The target was a lipocalin-like domain-containing protein from Capnocytophaga.

Target sequence: MKKIFLFVVALVGIISCSKSSDDKGNNGTENIDTQETTTYSPPDWIIGTWKGEYVSYVFEKDRFCVKPKIGLRNCSTTKGYAKGVVQKRIDANNYFIKMQLVENTTTVIGGTFRKISDTQIGWLNPNGEVEETYTKE

Starting nanobody sequence: QWQLVESGGGLVQAGGSLRLSCTASGFTVSDATMGWYRQTAGNEREWVAFIYSNGNTYYADSVKGRFTISRDNAKNTVYLQMNSLKPEDTAVYYCAASHVINMRARSYWGQGTPVTVSS

A model of the two together, with the target as the first chain:
Amino acid sequence: MKKIFLFVVALVGIISCSKSSDDKGNNGTENIDTQETTTYSPPDWIIGTWKGEYVSYVFEKDRFCVKPKIGLRNCSTTKGYAKGVVQKRIDANNYFIKMQLVENTTTVIGGTFRKISDTQIGWLNPNGEVEETYTKE
Amino acid sequence: QWQLVESGGGLVQAGGSLRLSCTASGFTVSDATMGWYRQTAGNEREWVAFIYSNGNTYYADSVKGRFTISRDNAKNTVYLQMNSLKPEDTAVYYCAASHVINMRARSYWGQGTPVTVSS
Repeated sequence: MKKIFLFVVALVGIISCSKSSDDKGNNGTENIDTQETTTYSPPDWIIGTWKGEYVSYVFEKDRFCVKPKIGLRNCSTTKGYAKGVVQKRIDANNYFIKMQLVENTTTVIGGTFRKISDTQIGWLNPNGEVEETYTKE
Repeated sequence: QWQLVESGGGLVQAGGSLRLSCTASGFTVSDATMGWYRQTAGNEREWVAFIYSNGNTYYADSVKGRFTISRDNAKNTVYLQMNSLKPEDTAVYYCAASHVINMRARSYWGQGTPVTVSS
């Protein structure tokens, strides 16, 4: 019974995921954002599925998804589920992203994620400290 | 403390019906995603039905058309109406909740209520 929304408004794509293969020699100061943006542009190190105690975060090249332990997997591009993302490449090892869920307009999921290793990322509290860790599947 | 207490399980013959109840304390069911899972011996818990805060419902294919999830916000209670029960529906049924605090998901489980469907 759900209508499919084909409408996508993309404002600025210049900060979208760059083809960093041409500049792999740079160590991560590239692709740093000065402002939050609404175009999904994840750093290469975060691409994958990261399992936590309550939720798995899934960073695909073109969308951000969450799979809560209780609830269905849903993505930033799923019409009727999410309004999109707000994100920021803070520095080489820190990425901010949040997704506002249309089913509850006050509910936002995400945060600032830090690269810990090739197999772990952390979620940062407001003091900038790793409070939860997620393991790559 | 956040708690989920299930009731309503029991023994029923195939083709019969049961209604499971899950009463929450410590949080409001309409602010969370509420759901039912079930588990058979030696297997992982599998989802059965969800009701999201906006009232949207979702069902596993194996129960679609036979089971109905609903909630009564005044009683802070979620129900699973199970009709046309089959022996394959025999399991321990768990009420579950997920909600978001500080942009992070948190999940809670009830203790479970056994349902046995005899042929």

All structures and binding outcomes described here were predicted by computation rather than measured.

## Round 1: Asn102Gly + Met103Leu + Ser107Asn

Three replacements were made in the nanobody's CDR3 loop. Met103 had rested against target Val108, Ile109 and Gly110, sharing a backbone hydrogen bond with the last. Binder Asn102 had grazed target Trp123, and binder Ser107 had touched target Ile70.

Predicted binding was greatly reduced, and the starting design remained the current lead. No reliable model of the complex emerged, and the loss could not be assigned to any one replacement.

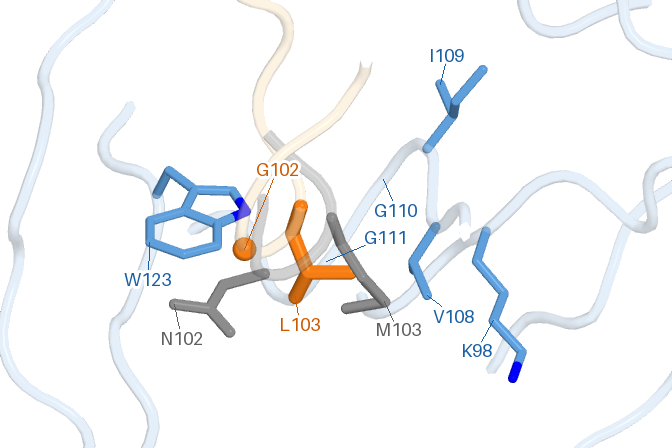
Met103Leu and Asn102Gly near target Val108, Ile109, Gly110 and Trp123, with old side chains gray, new ones orange and target residues blue. In every panel, a dashed line is a polar contact in that particular model; a bond that most other predictions lack is treated as absent in the text.

## Round 2: Arg104Trp

Arg104 in CDR3 had lain against target Trp123 and formed salt bridges with target Glu131 and Glu132. Tryptophan in its place sharply reduced predicted binding. The variant could not be placed with confidence, but a neutral ring cannot form salt bridges, so lost charge pairing was a likely cause.

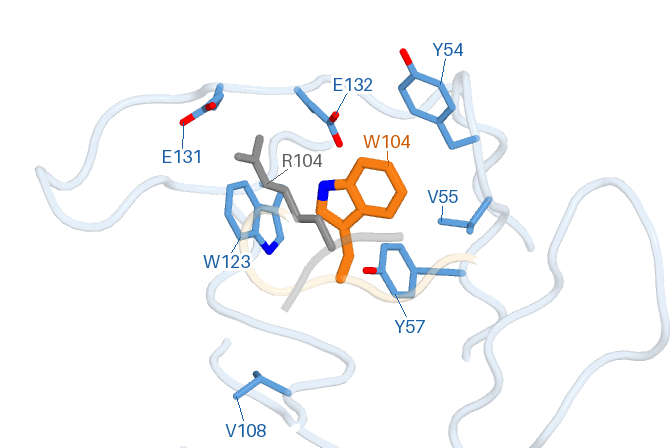
Arg104Trp beside target Trp123, Glu131 and Glu132.

## Round 3: Ala96Met

At the base of CDR3, the methyl group of Ala96 had met target Ile70. With methionine there, predicted binding was reduced. The new contacts were uncertain, though the longer side chain may have crowded the isoleucine.

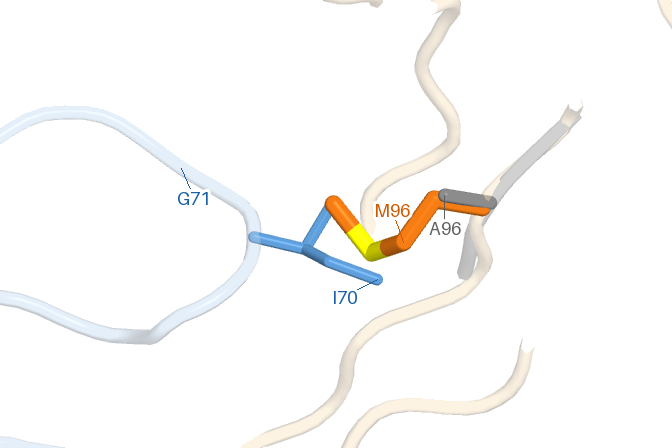
Ala96Met overlaid on the earlier design's pose, near target Ile70 and Gly71.

## Round 4: Phe50Ser + Tyr58His + Asn102Thr

In CDR2, Phe50 had covered target Ile70, Gly71 and Leu72, and Tyr58 had also touched that leucine. Binder Asn102 had only brushed target Trp123.

Together the replacements greatly reduced predicted binding and left no dependable structure. Exchanging two large aromatic residues for smaller, more polar ones could have uncovered the target's hydrophobic loop, although the three effects were not separated.

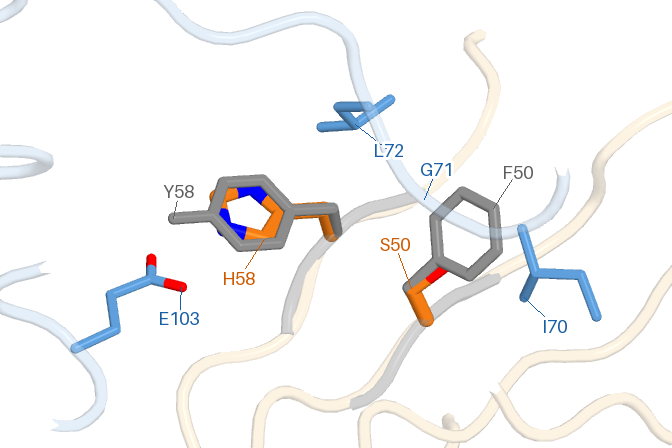
Phe50Ser and Tyr58His overlaid on the earlier design's pose, near target Ile70, Gly71 and Leu72.

## Round 5: Arg106Leu

Binder Arg106 had leaned on target Tyr54 and formed a salt bridge with target Glu132. Predicted binding was much reduced with leucine, and the arrangement of the complex was uncertain. Leucine offers nonpolar surface without arginine's reach or charge, which suggested that this acidic part of the target favored a second positive side chain.

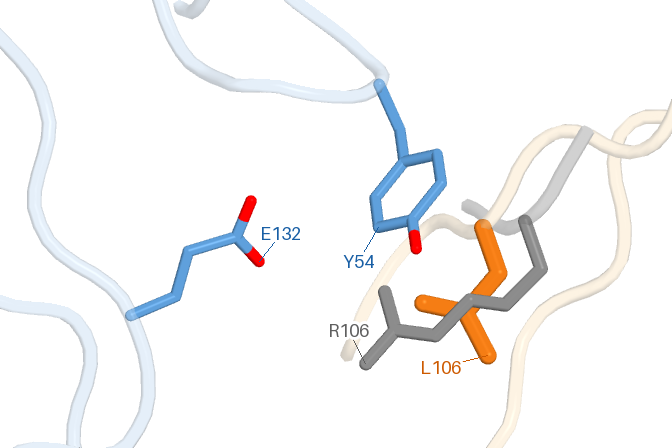
Arg106Leu beside target Tyr54 and Glu132.

## Round 6: Ser107Thr

Binder Ser107 had been one of several residues surrounding target Ile70. Threonine, which keeps the hydroxyl and adds a methyl group, reduced predicted binding. No trustworthy contacts were available, but the branch may have been hard to accommodate so near the isoleucine.

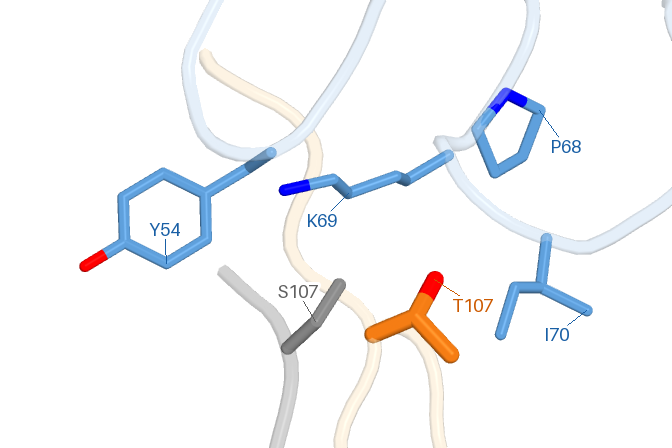
Ser107Thr near target Pro68, Lys69 and Ile70.

## Round 7: Ser98Asp + Met103Val + Arg104Leu

All three replacements lay in CDR3. Ser98 had touched target Ile70, Met103 had run along target Val108 to Gly110, and Arg104 had engaged target Trp123, Glu131 and Glu132.

The result was a large reduction in predicted binding, without a reliable bound structure. Removing the arginine's charge and placing a carboxylate beside a hydrophobic residue were both plausible costs, but neither was isolated here.

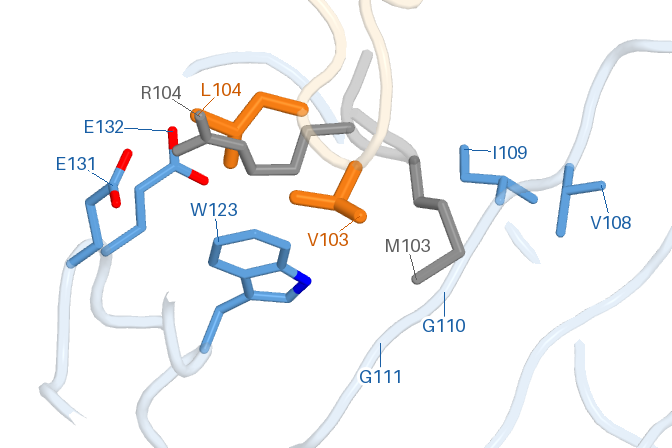
Met103Val and Arg104Leu overlaid on the earlier design's pose, near target Val108, Gly110, Trp123, Glu131 and Glu132.

## Round 8: Tyr58Ser + Ala96Arg + Arg106Lys

On the binder, Tyr58 had contacted target Leu72, Ala96 had met target Ile70, and Arg106 had reached target Tyr54 and Glu132.

Predicted binding was strongly reduced, and the complex could not be modelled confidently. A bulky arginine at position 96 may have caused crowding, as suspected for methionine. Whether lysine alone could serve at position 106 remained unknown.

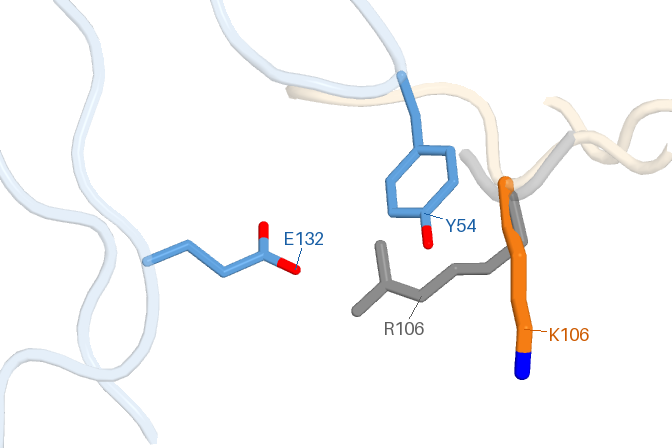
Arg106Lys overlaid on the earlier design's pose, beside target Tyr54 and Glu132.

## Round 9: Ala105Val

Ala105, between the two CDR3 arginines, had touched target Val55. Valine improved predicted binding, and this variant became the current lead. The new side chain had the same partner, so the gain probably came from its two extra methyl groups burying more nonpolar surface there.

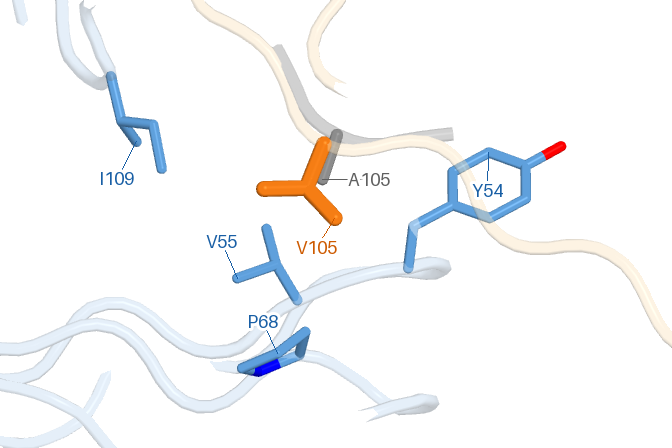
Ala105Val among target Tyr54, Val55, Pro68 and Ile109.

## Round 10: Val105Tyr

The binder's new Val105, resting on target Val55, was next exchanged for tyrosine. Predicted binding improved again, and Tyr105 was carried forward.

The ring kept the Val55 contact and also reached target Tyr54, Pro68 and Ile109. The progression from alanine through valine to tyrosine suggested a largely hydrophobic patch with room for a bigger side chain.

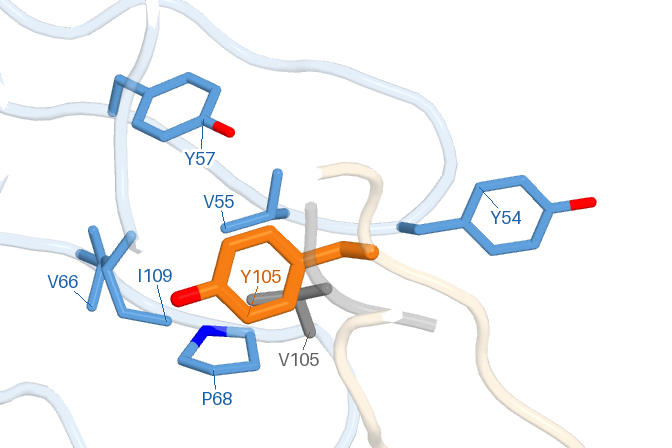
Val105Tyr among target Tyr54, Val55, Pro68 and Ile109.

## Round 11: Met103Leu

In the current lead, binder Met103 lay against target Val108 and Trp123. Leucine reduced predicted binding, so methionine stayed.

Leu103 touched target Val108 and Gly110 and made a backbone hydrogen bond with the glycine, but no longer reached target Trp123. In this background, flexible methionine's contact with the tryptophan may have been worth more than the contacts gained.

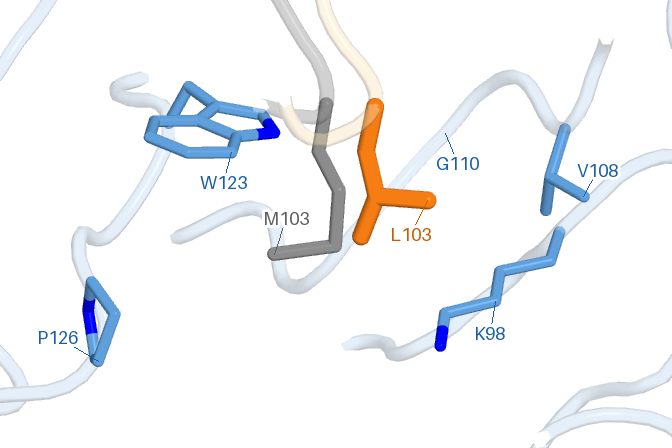
Met103Leu near target Val108, Gly110 and Trp123.

## Round 12: Ser98Tyr

The binder's small Ser98 had sat against target Ile70. Predicted binding was greatly reduced when tyrosine took its place. No convincing complex was obtained, possibly because a rigid aromatic ring did not fit beside the isoleucine.

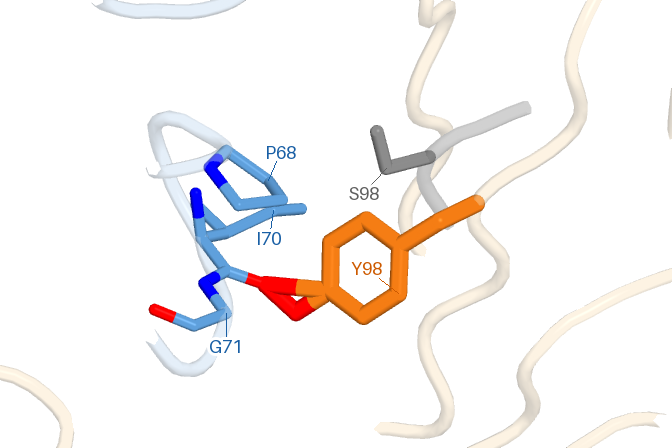
Ser98Tyr near target Pro68, Ile70 and Gly71.

## Round 13: Ala97Trp

Ala97 in CDR3 had made only glancing contact with target Ile70. Replacing it with tryptophan reduced predicted binding. The large ring still scarcely met the isoleucine, while binder Tyr105 gained a hydrogen bond to target Tyr81. These contacts did not explain the loss.

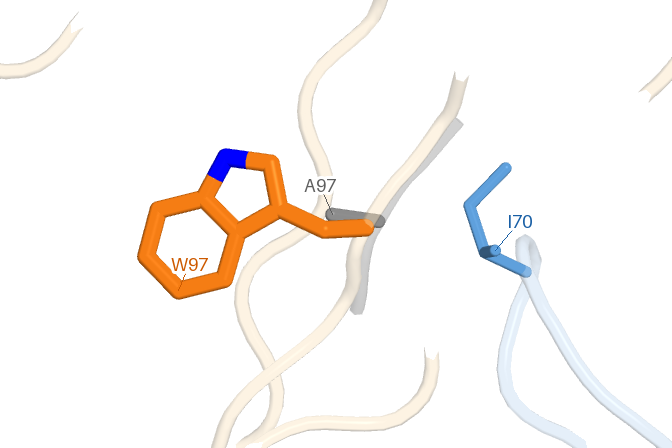
Ala97Trp near target Ile70.

## Round 14: Tyr58Leu

Tyr58 in CDR2 had rested on target Leu72. With leucine, predicted binding was essentially unchanged, and the current lead kept its tyrosine.

Leu58 preserved the contact, suggesting that an aliphatic side chain could do this job. Elsewhere, binder Trp47 lost its contact with target Leu72 and binder Tyr52 lost its hydrogen bond to that residue's backbone. A new hydrogen bond from binder Ser53 to target Asn104 may have compensated.

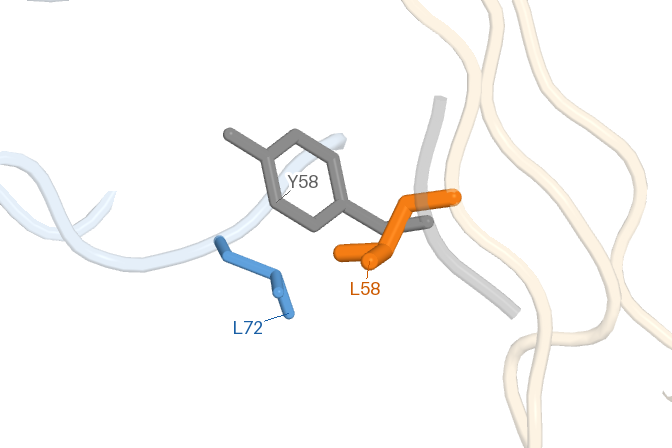
Tyr58Leu beside target Leu72.

## Round 15: Ser98Phe

Binder Ser98, next to target Ile70, was this time replaced by phenylalanine. A large reduction in predicted binding followed.

Phe98 touched the isoleucine, but binder Phe50 no longer did. Binder Tyr37 and Tyr52 also lost their hydrogen bonds to the target backbone at Lys69 and Leu72, respectively. The ring seemed to unseat the target loop, which could also account for the result with tyrosine.

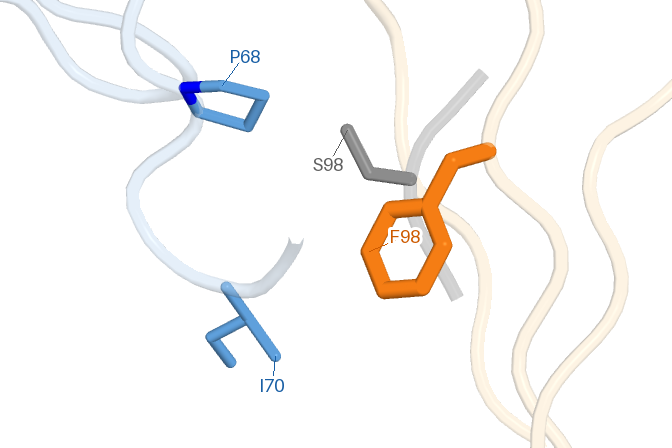
Ser98Phe beside target Pro68 and Ile70.

## Round 16: Val100Phe

Val100 in CDR3 had contacted target Thr107 and Ile109. Phenylalanine sharply reduced predicted binding.

Both contacts survived, and others appeared: binder Tyr52 met target Tyr81, while binder Asn54 and Tyr105 formed hydrogen bonds to the target backbone at Gly80 and Ile70, respectively. The ring may have shifted the interface unfavorably, but the contacts alone did not account for the outcome.

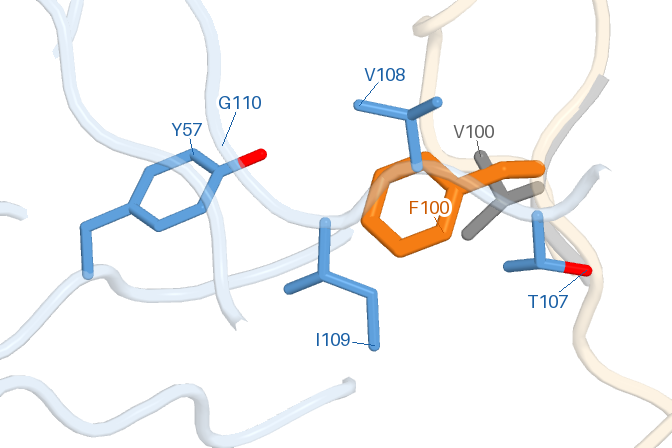
Val100Phe near target Thr107, Val108 and Ile109.

## Round 17: Ser98Leu + Met103Leu + Tyr105Val

In the current lead's CDR3, Ser98 touched target Ile70, Met103 met target Val108 and Trp123, and Tyr105 spanned target Tyr54, Val55, Pro68 and Ile109. Replacing all three improved predicted binding, and the variant became the current lead.

Leu98 contacted target Pro68 as well as Ile70, Leu103 lay along target Val108 to Gly111, and Val105 retained all of the tyrosine's partners except the proline. Binder Tyr52 gained contacts with target Leu101 and Val102, and binder Arg106 added a salt bridge to target Glu131.

Met103Leu alone had reduced predicted binding, and valine had done less well than tyrosine at position 105, so context probably mattered. Leu98, smaller and more adaptable than an aromatic residue, may have taken over the proline contact without disturbing the loop. It was never tried alone, however, so the gain belonged to the combination.

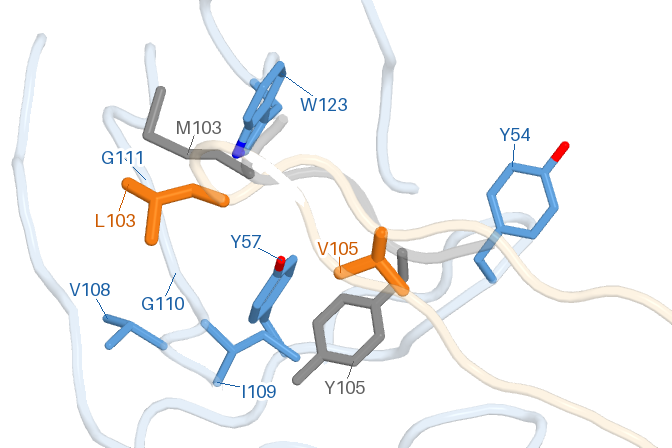
Met103Leu and Tyr105Val near target Tyr54, Val108, Ile109, Gly110 and Gly111.

## The final design and the target's preferences

The best design overall came from round 17 and differed from the start by Ser98Leu + Met103Leu + Ala105Val. Its predicted binding was greatly improved over that of the starting nanobody, and its interface was modelled with confidence.

Final sequence: QWQLVESGGGLVQAGGSLRLSCTASGFTVSDATMGWYRQTAGNEREWVAFIYSNGNTYYADSVKGRFTISRDNAKNTVYLQMNSLKPEDTAVYYCAALHVINLRVRSYWGQGTPVTVSS

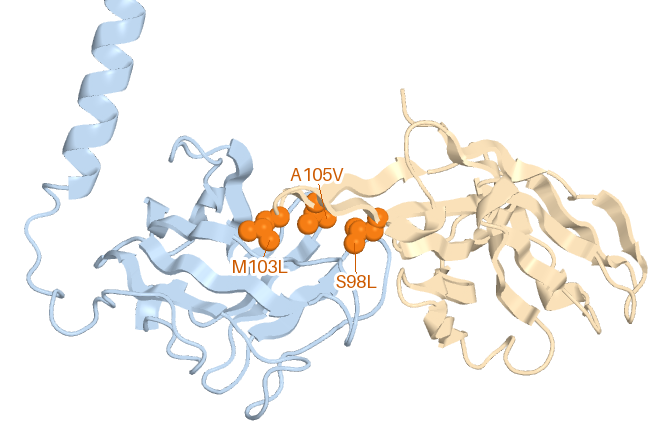
The whole final complex, with the target pale blue, the binder pale orange and side chains that differ from the start as orange spheres.

The predictions favored a close hydrophobic fit around target Ile70 and Leu72. Binder Tyr37, Phe50, Ala96, Leu98 and Trp109 surrounded the isoleucine, while binder Trp47, Phe50 and Tyr58 met the leucine. Binder Tyr37 and Tyr52 held this loop's backbone through hydrogen bonds. Small residues were preferred at binder positions 96, 97 and 107, whereas position 58 accepted tyrosine or leucine.

Along CDR3, the models favored valine at 100 and a nonpolar side chain at 103, either methionine or, alongside Leu98 and Val105, leucine. Position 105 benefited from more bulk than alanine against target Val55. Arginines at binder positions 104 and 106 complemented target Glu131 and Glu132.

The predictions argued against replacing those arginines with neutral residues, placing aromatic rings at binder positions 97, 98 or 100, or assuming that additional contacts alone made a better design.